The target is a bacterial DUF1643 domain-containing protein. The site addressed here consists of a short helical stretch and the loops around it, and the binder is a helical miniprotein of 63 residues.

Target sequence: MPKAKKATAALGSPAPLPLGPVDPLVRERTRFSPDRTHRFTLFRHWGDVEDYACGISMNPSGATEEDGDQTVDGMCDRARNYWGVGAYYQLNVMSIRGTYSDELGSAQTLSLPENDKWIREIAPKARFVVVSWGRTGHMSGRGTEVEKILREVCDPEKVFCFAKNKDGSPTHPLYISRNAPLIPFFS

Starting binder: QRVETEADREYFRRLIAQMNEAFDAGDSAGALRTFGGIVEDGVDNFPDELFEEFARAYKRFVQ

Folding the sequences together gives this model.
């Protein structure tokens, strides 16, 4: 199917379009590196913006101020409909974005130091923290570093996970039921 | 659960090889995209041997 399809596809097939105007607070609280190759925080809200849960996963996927992804959308669904907070912050142990970036040319650092700054700023003010960086986060050493930060800045009793892998790392939420209970991470 | 059969293992070994090939070709963006896909597809459920293969590829990528 030739060039007419490409013209029609270009009109109707570009990267996912923004879903209406971006909420100013979402824009303000969603934070990228200047070249957007790193995402430090992503914010969503539907209620009290100061009553939020904080998720800490492995590394960012495709979500932005305007677009979601499977992991963020699932965590927001849990936060809104099962945990009863008014907002959600998604953070990660590594800041490098893994999808939708053609700007990653040569070798890239996997996490910028600013990432830890945002963990220290955001996690202690959350109603609770949900960690889910998996075996990869543990293998990289970043999971251990973030655990140290969380013990320094948070009440350990407010840090949770869905489950633990054999190596003690907190499981990624893939294939976990939306209403699955949280368990303490540090006990 | 996601790595239940030898076909599942072969699928993930191909992705790990793809990541290594991208790295060898200097295609850091391609290697990073493949890395993210492997993590999303269920690296937590890898048998230990397969996870060790992934870990070796990851260590090349971070150097």
């Amino acid at each position: 199917m030739p060039k007419a399809k490409k013209a029609t596809a270009a009109l109707g097939s570009p990267a996912p379009l923004p879903l209406g105007p971006v909420d100013p607070l979402v824009r303000e609280r969603t934070r990228f590196s200047p070249d957007r190759t790193h995402r430090f925080t992503l914010f969503r809200h539907w209620g009290d913006v100061e009553d939020y849960a904080c998720g800490i996963s492995m590394n960012p996927s495709g979500a932005t101020e305007e677009d979601g992804d499977q992991t963020v959308d699932g965590m927001c669904d849990r936060a809104r409909n099962y945990w009863g907070v008014g907002a959600y912050y998604q953070l990660n142990v590594m800041s490098i974005r893994g999808t939708y970036s053609d700007e990653l040319g040569s070798a890239q650092t996997l996490s910028l130091p600013e990432n830890d700054k945002w963990i220290r700023e955001i996690a202690p003010k959350a109603r609770f923290v949900v960690v889910s960086w998996g075996r990869t986060g543990h293998m990289s050493g970043r999971g251990t570093e973030v655990e140290k930060i969380l013990r320094e800045v948070c009440d350990p009793e407010k840090v949770f996970c869905f489950a633990k892998n054999k190596d003690g790392s907190p499981t990624h939420p893939l294939y976990i039921s939306r209403n699955a209970p949280l368990i303490p991470f540090f006990s | 659960q996601r790595v239940e059969t030898e076909a599942d293992r072969e699928y993930f070994r191909r992705l790990i090889a793809q990541m290594n090939e991208a790295f060898d070709a200097g295609d850091s963006a391609g290697a990073l995209r493949t890395f993210g896909g492997i993590v999303e597809d269920g690296v937590d459920n890898f048998p230990d041997e397969l996870f060790e293969e992934f870990a070796r590829a990851y260590k090349r990528f971070v150097q």

All structures and binding outcomes below come from computed predictions, with nothing measured.

At the start, the binder's helix 3 lies against the target's helical stretch. Binder F51, F54, A55 and Y58 together cover target R135, T136, M139 and S140, while Y58 and F61 reach target L110. In the preceding binder loop, D44 and F46 hydrogen bond to target R135. From helix 2, L32 meets target L104, and F35 and V39 meet target M58. Each step swaps binder residues in the reference, meaning the best design so far, and is compared with it.

The first step, S28P + A55F, is predicted to bind more weakly. In the reference, S28 on helix 2 only grazes target L104 and G105, and A55 on helix 3 rests against target M139. The variant cannot be placed reliably on the target. Proline may disturb the helix, or phenylalanine may crowd a space suited to alanine. Neither swap is kept.

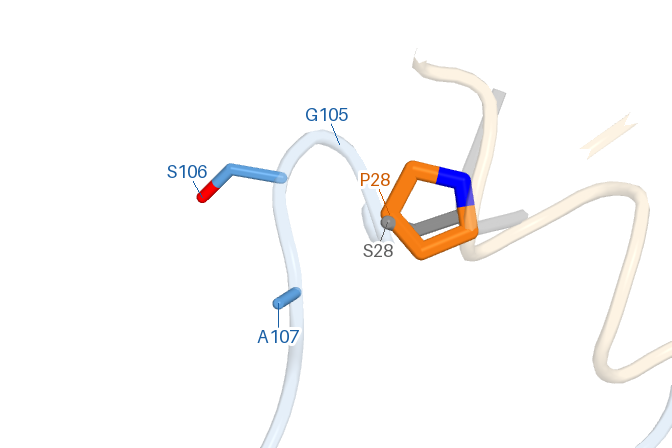
S28P overlaid on the reference pose near target G105, S106 and A107, with the old side chain gray, the new one orange and target residues blue. Each close-up shows one of several predicted models, with close polar atoms joined by dashes; the discussion ignores those that don't recur across predictions.

With D44E + F51R, the modelled interface deteriorates sharply. Loop residue D44 sits against target G134 and hydrogen bonds to target R135, N165 and H172, while F51 lies on target R135 and M139. There is no dependable model of the new contacts, but the longer glutamate could misplace the acidic group, and arginine would bring a positive charge next to that of R135.

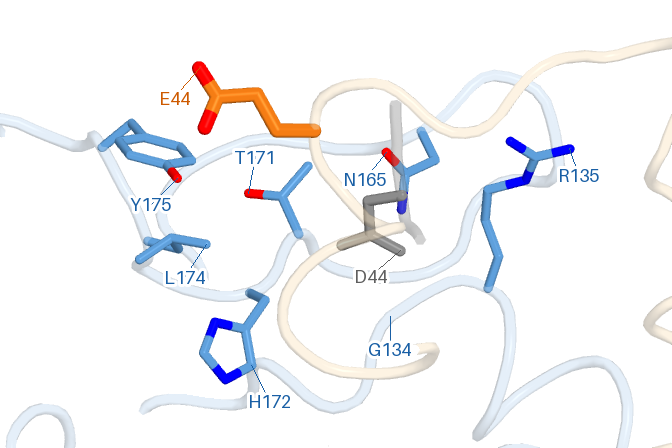
D44E overlaid on the reference pose among target G134, R135, N165 and H172.

F46A is predicted to bind much more tightly and becomes the reference. This loop position hydrogen bonds to target R135 through its backbone, so the bond survives removal of the ring. Elsewhere, binder R33 gains contact with target L104, E40 hydrogen bonds to target S61, and D44 settles against R135. D44 also gives up its bonds to target N165 and H172, and binder D48 loses a salt bridge to target K166. A small side chain may let the binder seat better, although these mixed changes do not explain the size of the gain.

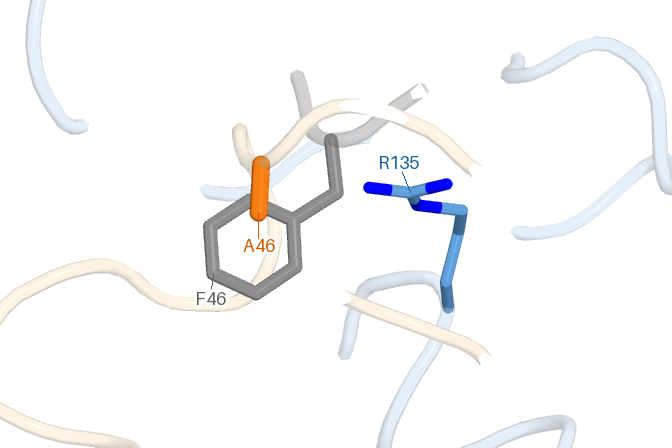
F46A beside target R135.

Next comes F51L, and predicted binding is far weaker. In the reference, the ring spans target R135, T136 and M139, whereas the leucine variant has no trustworthy bound arrangement. Because this swap comes alone, it suggests that hydrophobicity is not enough and that the broad, flat ring matters.

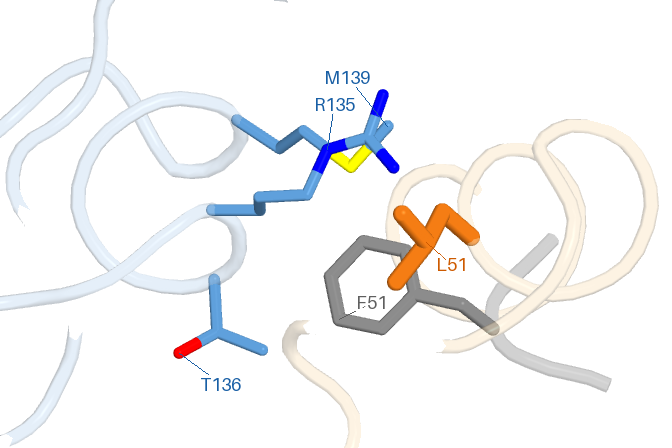
F51L with target R135, T136 and M139.

A29L + F51Q makes the modelled interface deteriorate greatly. A29 on helix 2 only skims target G105 and A107, while F51 lies directly on the target's helix. The new side chains cannot be located with confidence. Trading the ring for a polar amide is a plausible cause, though added bulk at 29 may contribute.

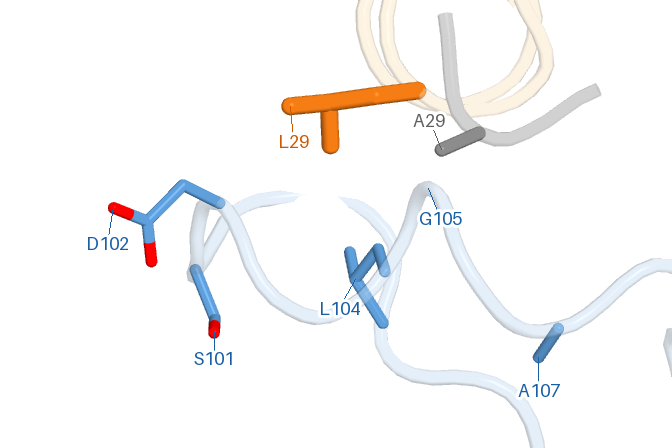
A29L near target S101, D102, L104, G105 and A107.

The D44S + F51R variant is predicted to bind much more weakly. Reference D44 hydrogen bonds to target R135 and T136, including their backbone, and F51 covers those same residues along with target M139. No clear binding mode emerges after the swaps. Serine probably lacks the reach and charge to replace aspartate, but its effect cannot be separated from the loss of the ring.

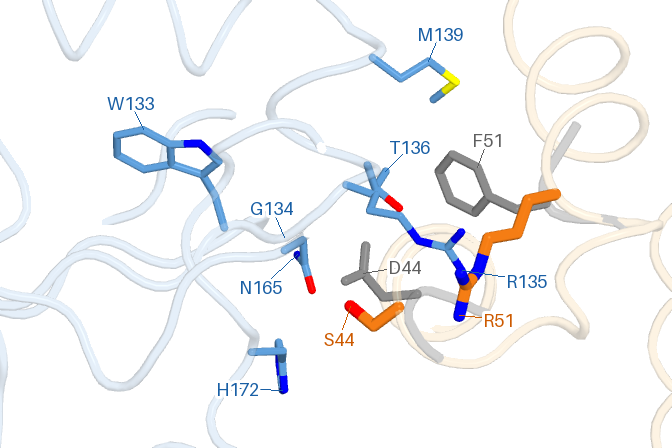
D44S + F51R overlaid on the reference pose, with target G134, R135, T136 and M139.

For A46Y + F61K, the modelled interface deteriorates severely. A46 supplies a backbone hydrogen bond to target R135, and F61, near the end of helix 3, leans on target L110. The variant's placement is uncertain. Tyrosine restores the bulk whose removal helped, and lysine offers a charge to a hydrophobic partner, so either could be responsible.

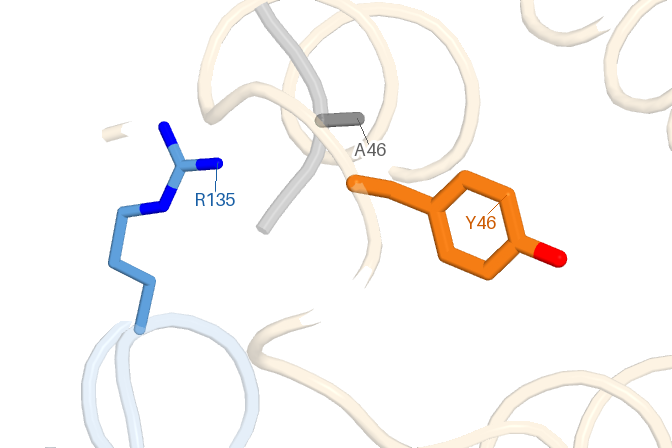
A46Y overlaid on the reference pose beside target R135.

L32I + F54I is predicted to bind far more weakly. In the reference, L32 on helix 2 contacts target A107, Q108 and L110, and F54 on helix 3 contacts target T136 and M139. The variant yields no reliable complex even though both positions stay hydrophobic. Isoleucine branches close to the backbone, which may suit these helices or their packing less well.

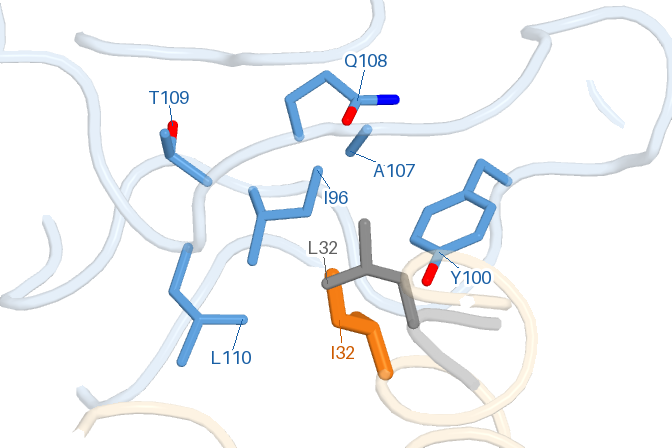
L32I among target I96, Y100, A107, Q108 and L110.

With Q1M + G36L, the modelled interface improves, and both swaps carry forward. At the binder's N terminus, glutamine brushes target Y175, and methionine makes similarly light contact with L174 and Y175. On helix 2, G36 hardly reaches target G98, whereas L36 rests against target I96. That hydrophobic contact, together with leucine's greater preference for helices, is the likelier source of the gain, though neither swap is tested alone. The gain comes despite binder R33 leaving target L104, F35 leaving target M94, and D44 losing a hydrogen bond to target T136.

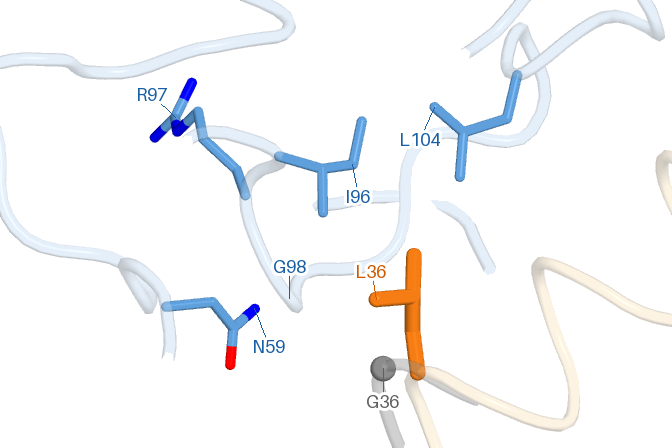
G36L with target N59, I96, R97, G98 and L104.

F51R + A55G gives a variant predicted to bind much more weakly. Both original residues press on target M139, and F51 also covers target R135 and T136. The prediction does not settle on a complex. Presumably the pair strips nonpolar cover from the methionine, and glycine may also loosen helix 3.

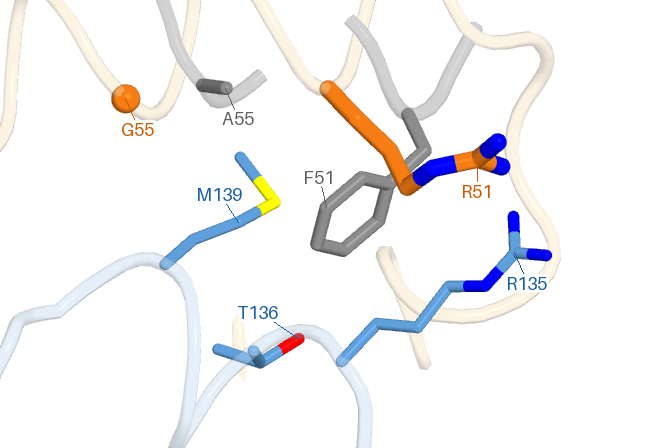
F51R + A55G facing target R135, T136 and M139.

After F51Y, the modelled interface deteriorates. Tyrosine still lies against target R135 and M139, but it exchanges packing on target T136 for hydrogen bonds to that residue and to the backbone of R135 and T136. Binder E40 also gains a hydrogen bond to target T99, D44 gains one to T136, and F54 gains contact with T136. The extra bonds do not make a better design, perhaps because burying a hydroxyl costs more than they return. Still, the loss is smaller than with leucine, which fits a preference for an aromatic ring.

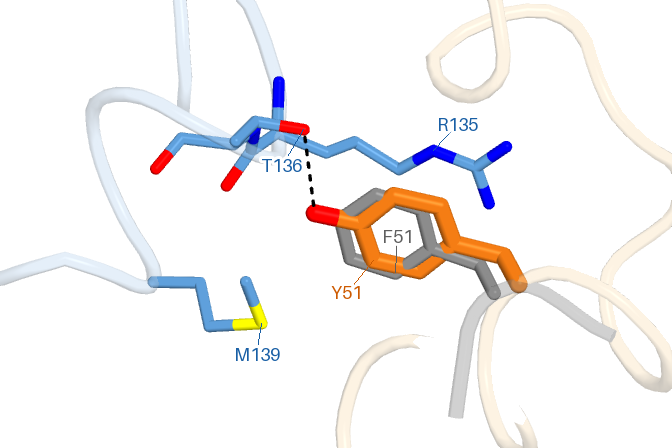
F51Y next to target R135, T136 and M139.

A46R is predicted to bind far more weakly. Alanine contacts target R135 through its backbone, which arginine could do in principle, yet the variant has no convincing pose. Repulsion from R135 is possible, but size would also account for uncharged phenylalanine faring poorly here.

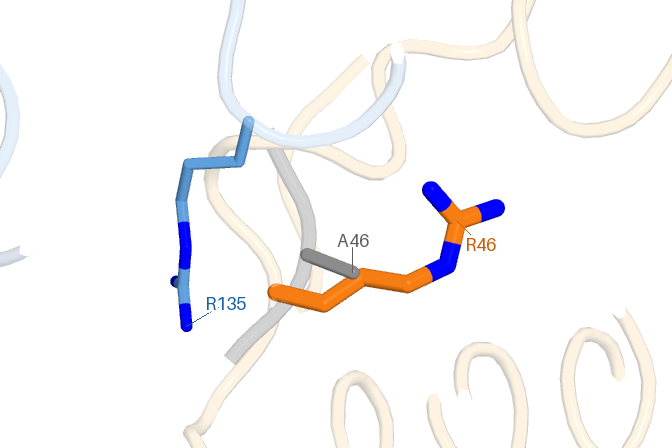
A46R alongside target R135.

With E40D + F51P, the modelled interface deteriorates heavily. E40 on helix 2 hydrogen bonds to target S61 in the reference, and F51 covers target R135, T136 and M139. The new contacts are unresolved. Aspartate shortens the reach at 40, while proline both removes the ring and is likely to distort helix 3.

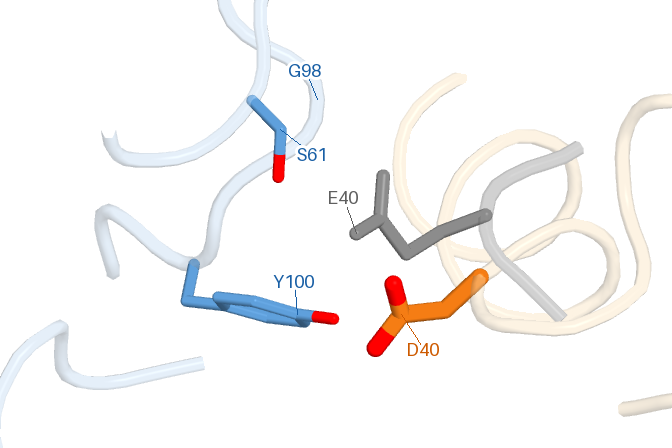
E40D overlaid on the reference pose near target S61, G98 and Y100.

G37K + E40A is predicted to bind more tightly and takes over as the reference. Both positions are on helix 2. G37 has no consistent partner, but K37 lies against target Y100, plausibly using its long hydrocarbon stem. A40 gives up glutamate's hydrogen bond to target S61 and only brushes Y100, and binder L32 loses contact with target L110. The S61 bond appears dispensable in this setting, although the credit belongs to the pair.

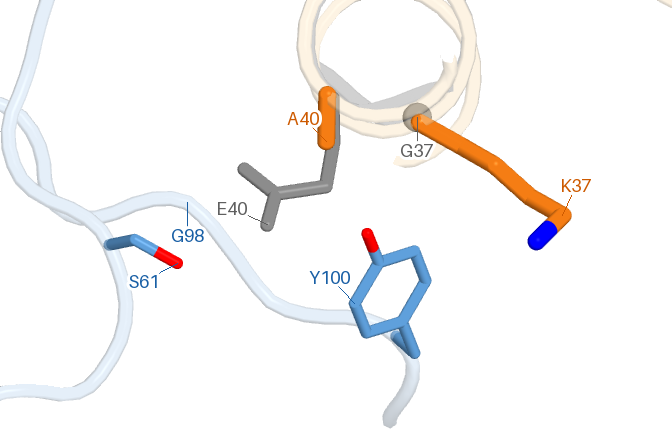
G37K + E40A with target S61, G98 and Y100.

L32D + A40L causes the modelled interface to deteriorate sharply, so the reference stands. L32 rests on target Q108, whereas D32 finds no lasting partner. L40 makes contact with target G98 in place of alanine's light touch on Y100. Binder L36 loses target G98 and gains target L110, and D44 gains a salt bridge to target R135. On helix 3, A55 comes off target M139 and Y58 comes off L110. This suggests that the binder shifts at the expense of helix 3, and either swap could drive the shift.

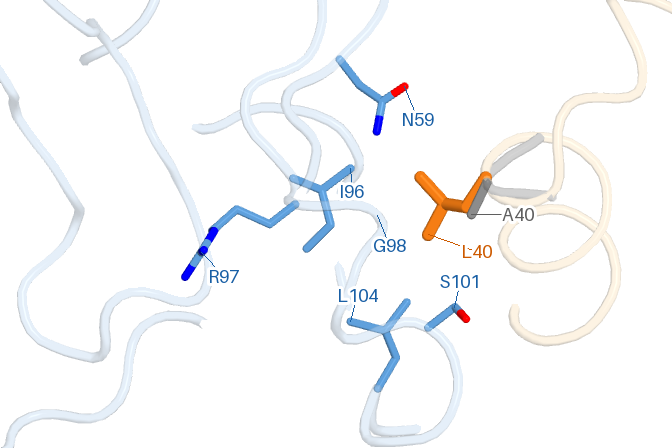
A40L near target N59, I96, R97 and G98, with the reference binder overlaid on the new pose.

The best design overall carries Q1M + G36L + G37K + E40A + F46A. It is predicted to bind much more tightly than the start, and its interface is modelled with confidence.

Final binder: MRVETEADREYFRRLIAQMNEAFDAGDSAGALRTFLKIVADGVDNAPDELFEEFARAYKRFVQ

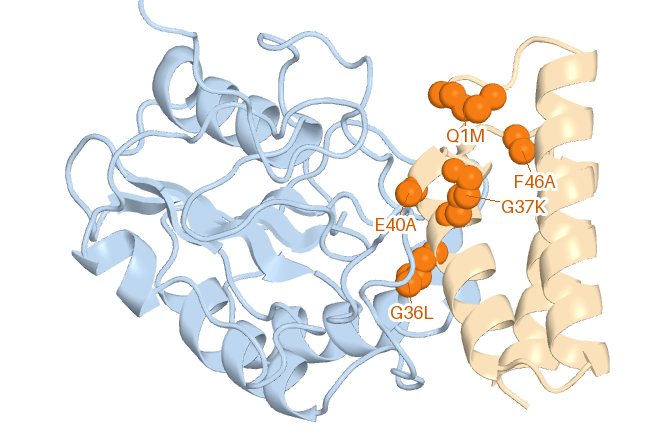
The whole final complex, with the target pale blue, the binder pale orange and side chains that differ from the start as orange spheres.

For this target, the predictions favor a hydrophobic face on binder helix 3. Phenylalanine at 51, over target R135, T136 and M139, has the clearest support, since it outperforms both leucine and tyrosine in single swaps. Binder F54, A55, Y58 and F61 extend that face across target M139 and L110, though none is tested individually. The binder loop does best with a small alanine at 46 and with aspartate at 44 bonding to the backbone of target R135 and T136. Nearby, binder D48 pairs with target R135 and K166.

On helix 2, the favored combination is leucine at 32 against target Q108, leucine at 36 against target I96 and G98, lysine at 37 against target Y100, and alanine at 40. The predictions argue against bulk at 46 and against replacing the phenylalanine at 51, even to add hydrogen bonds. With less certainty, because the evidence comes from paired swaps, they also disfavor proline in the helices and charged side chains at the hydrophobic positions 32 and 61.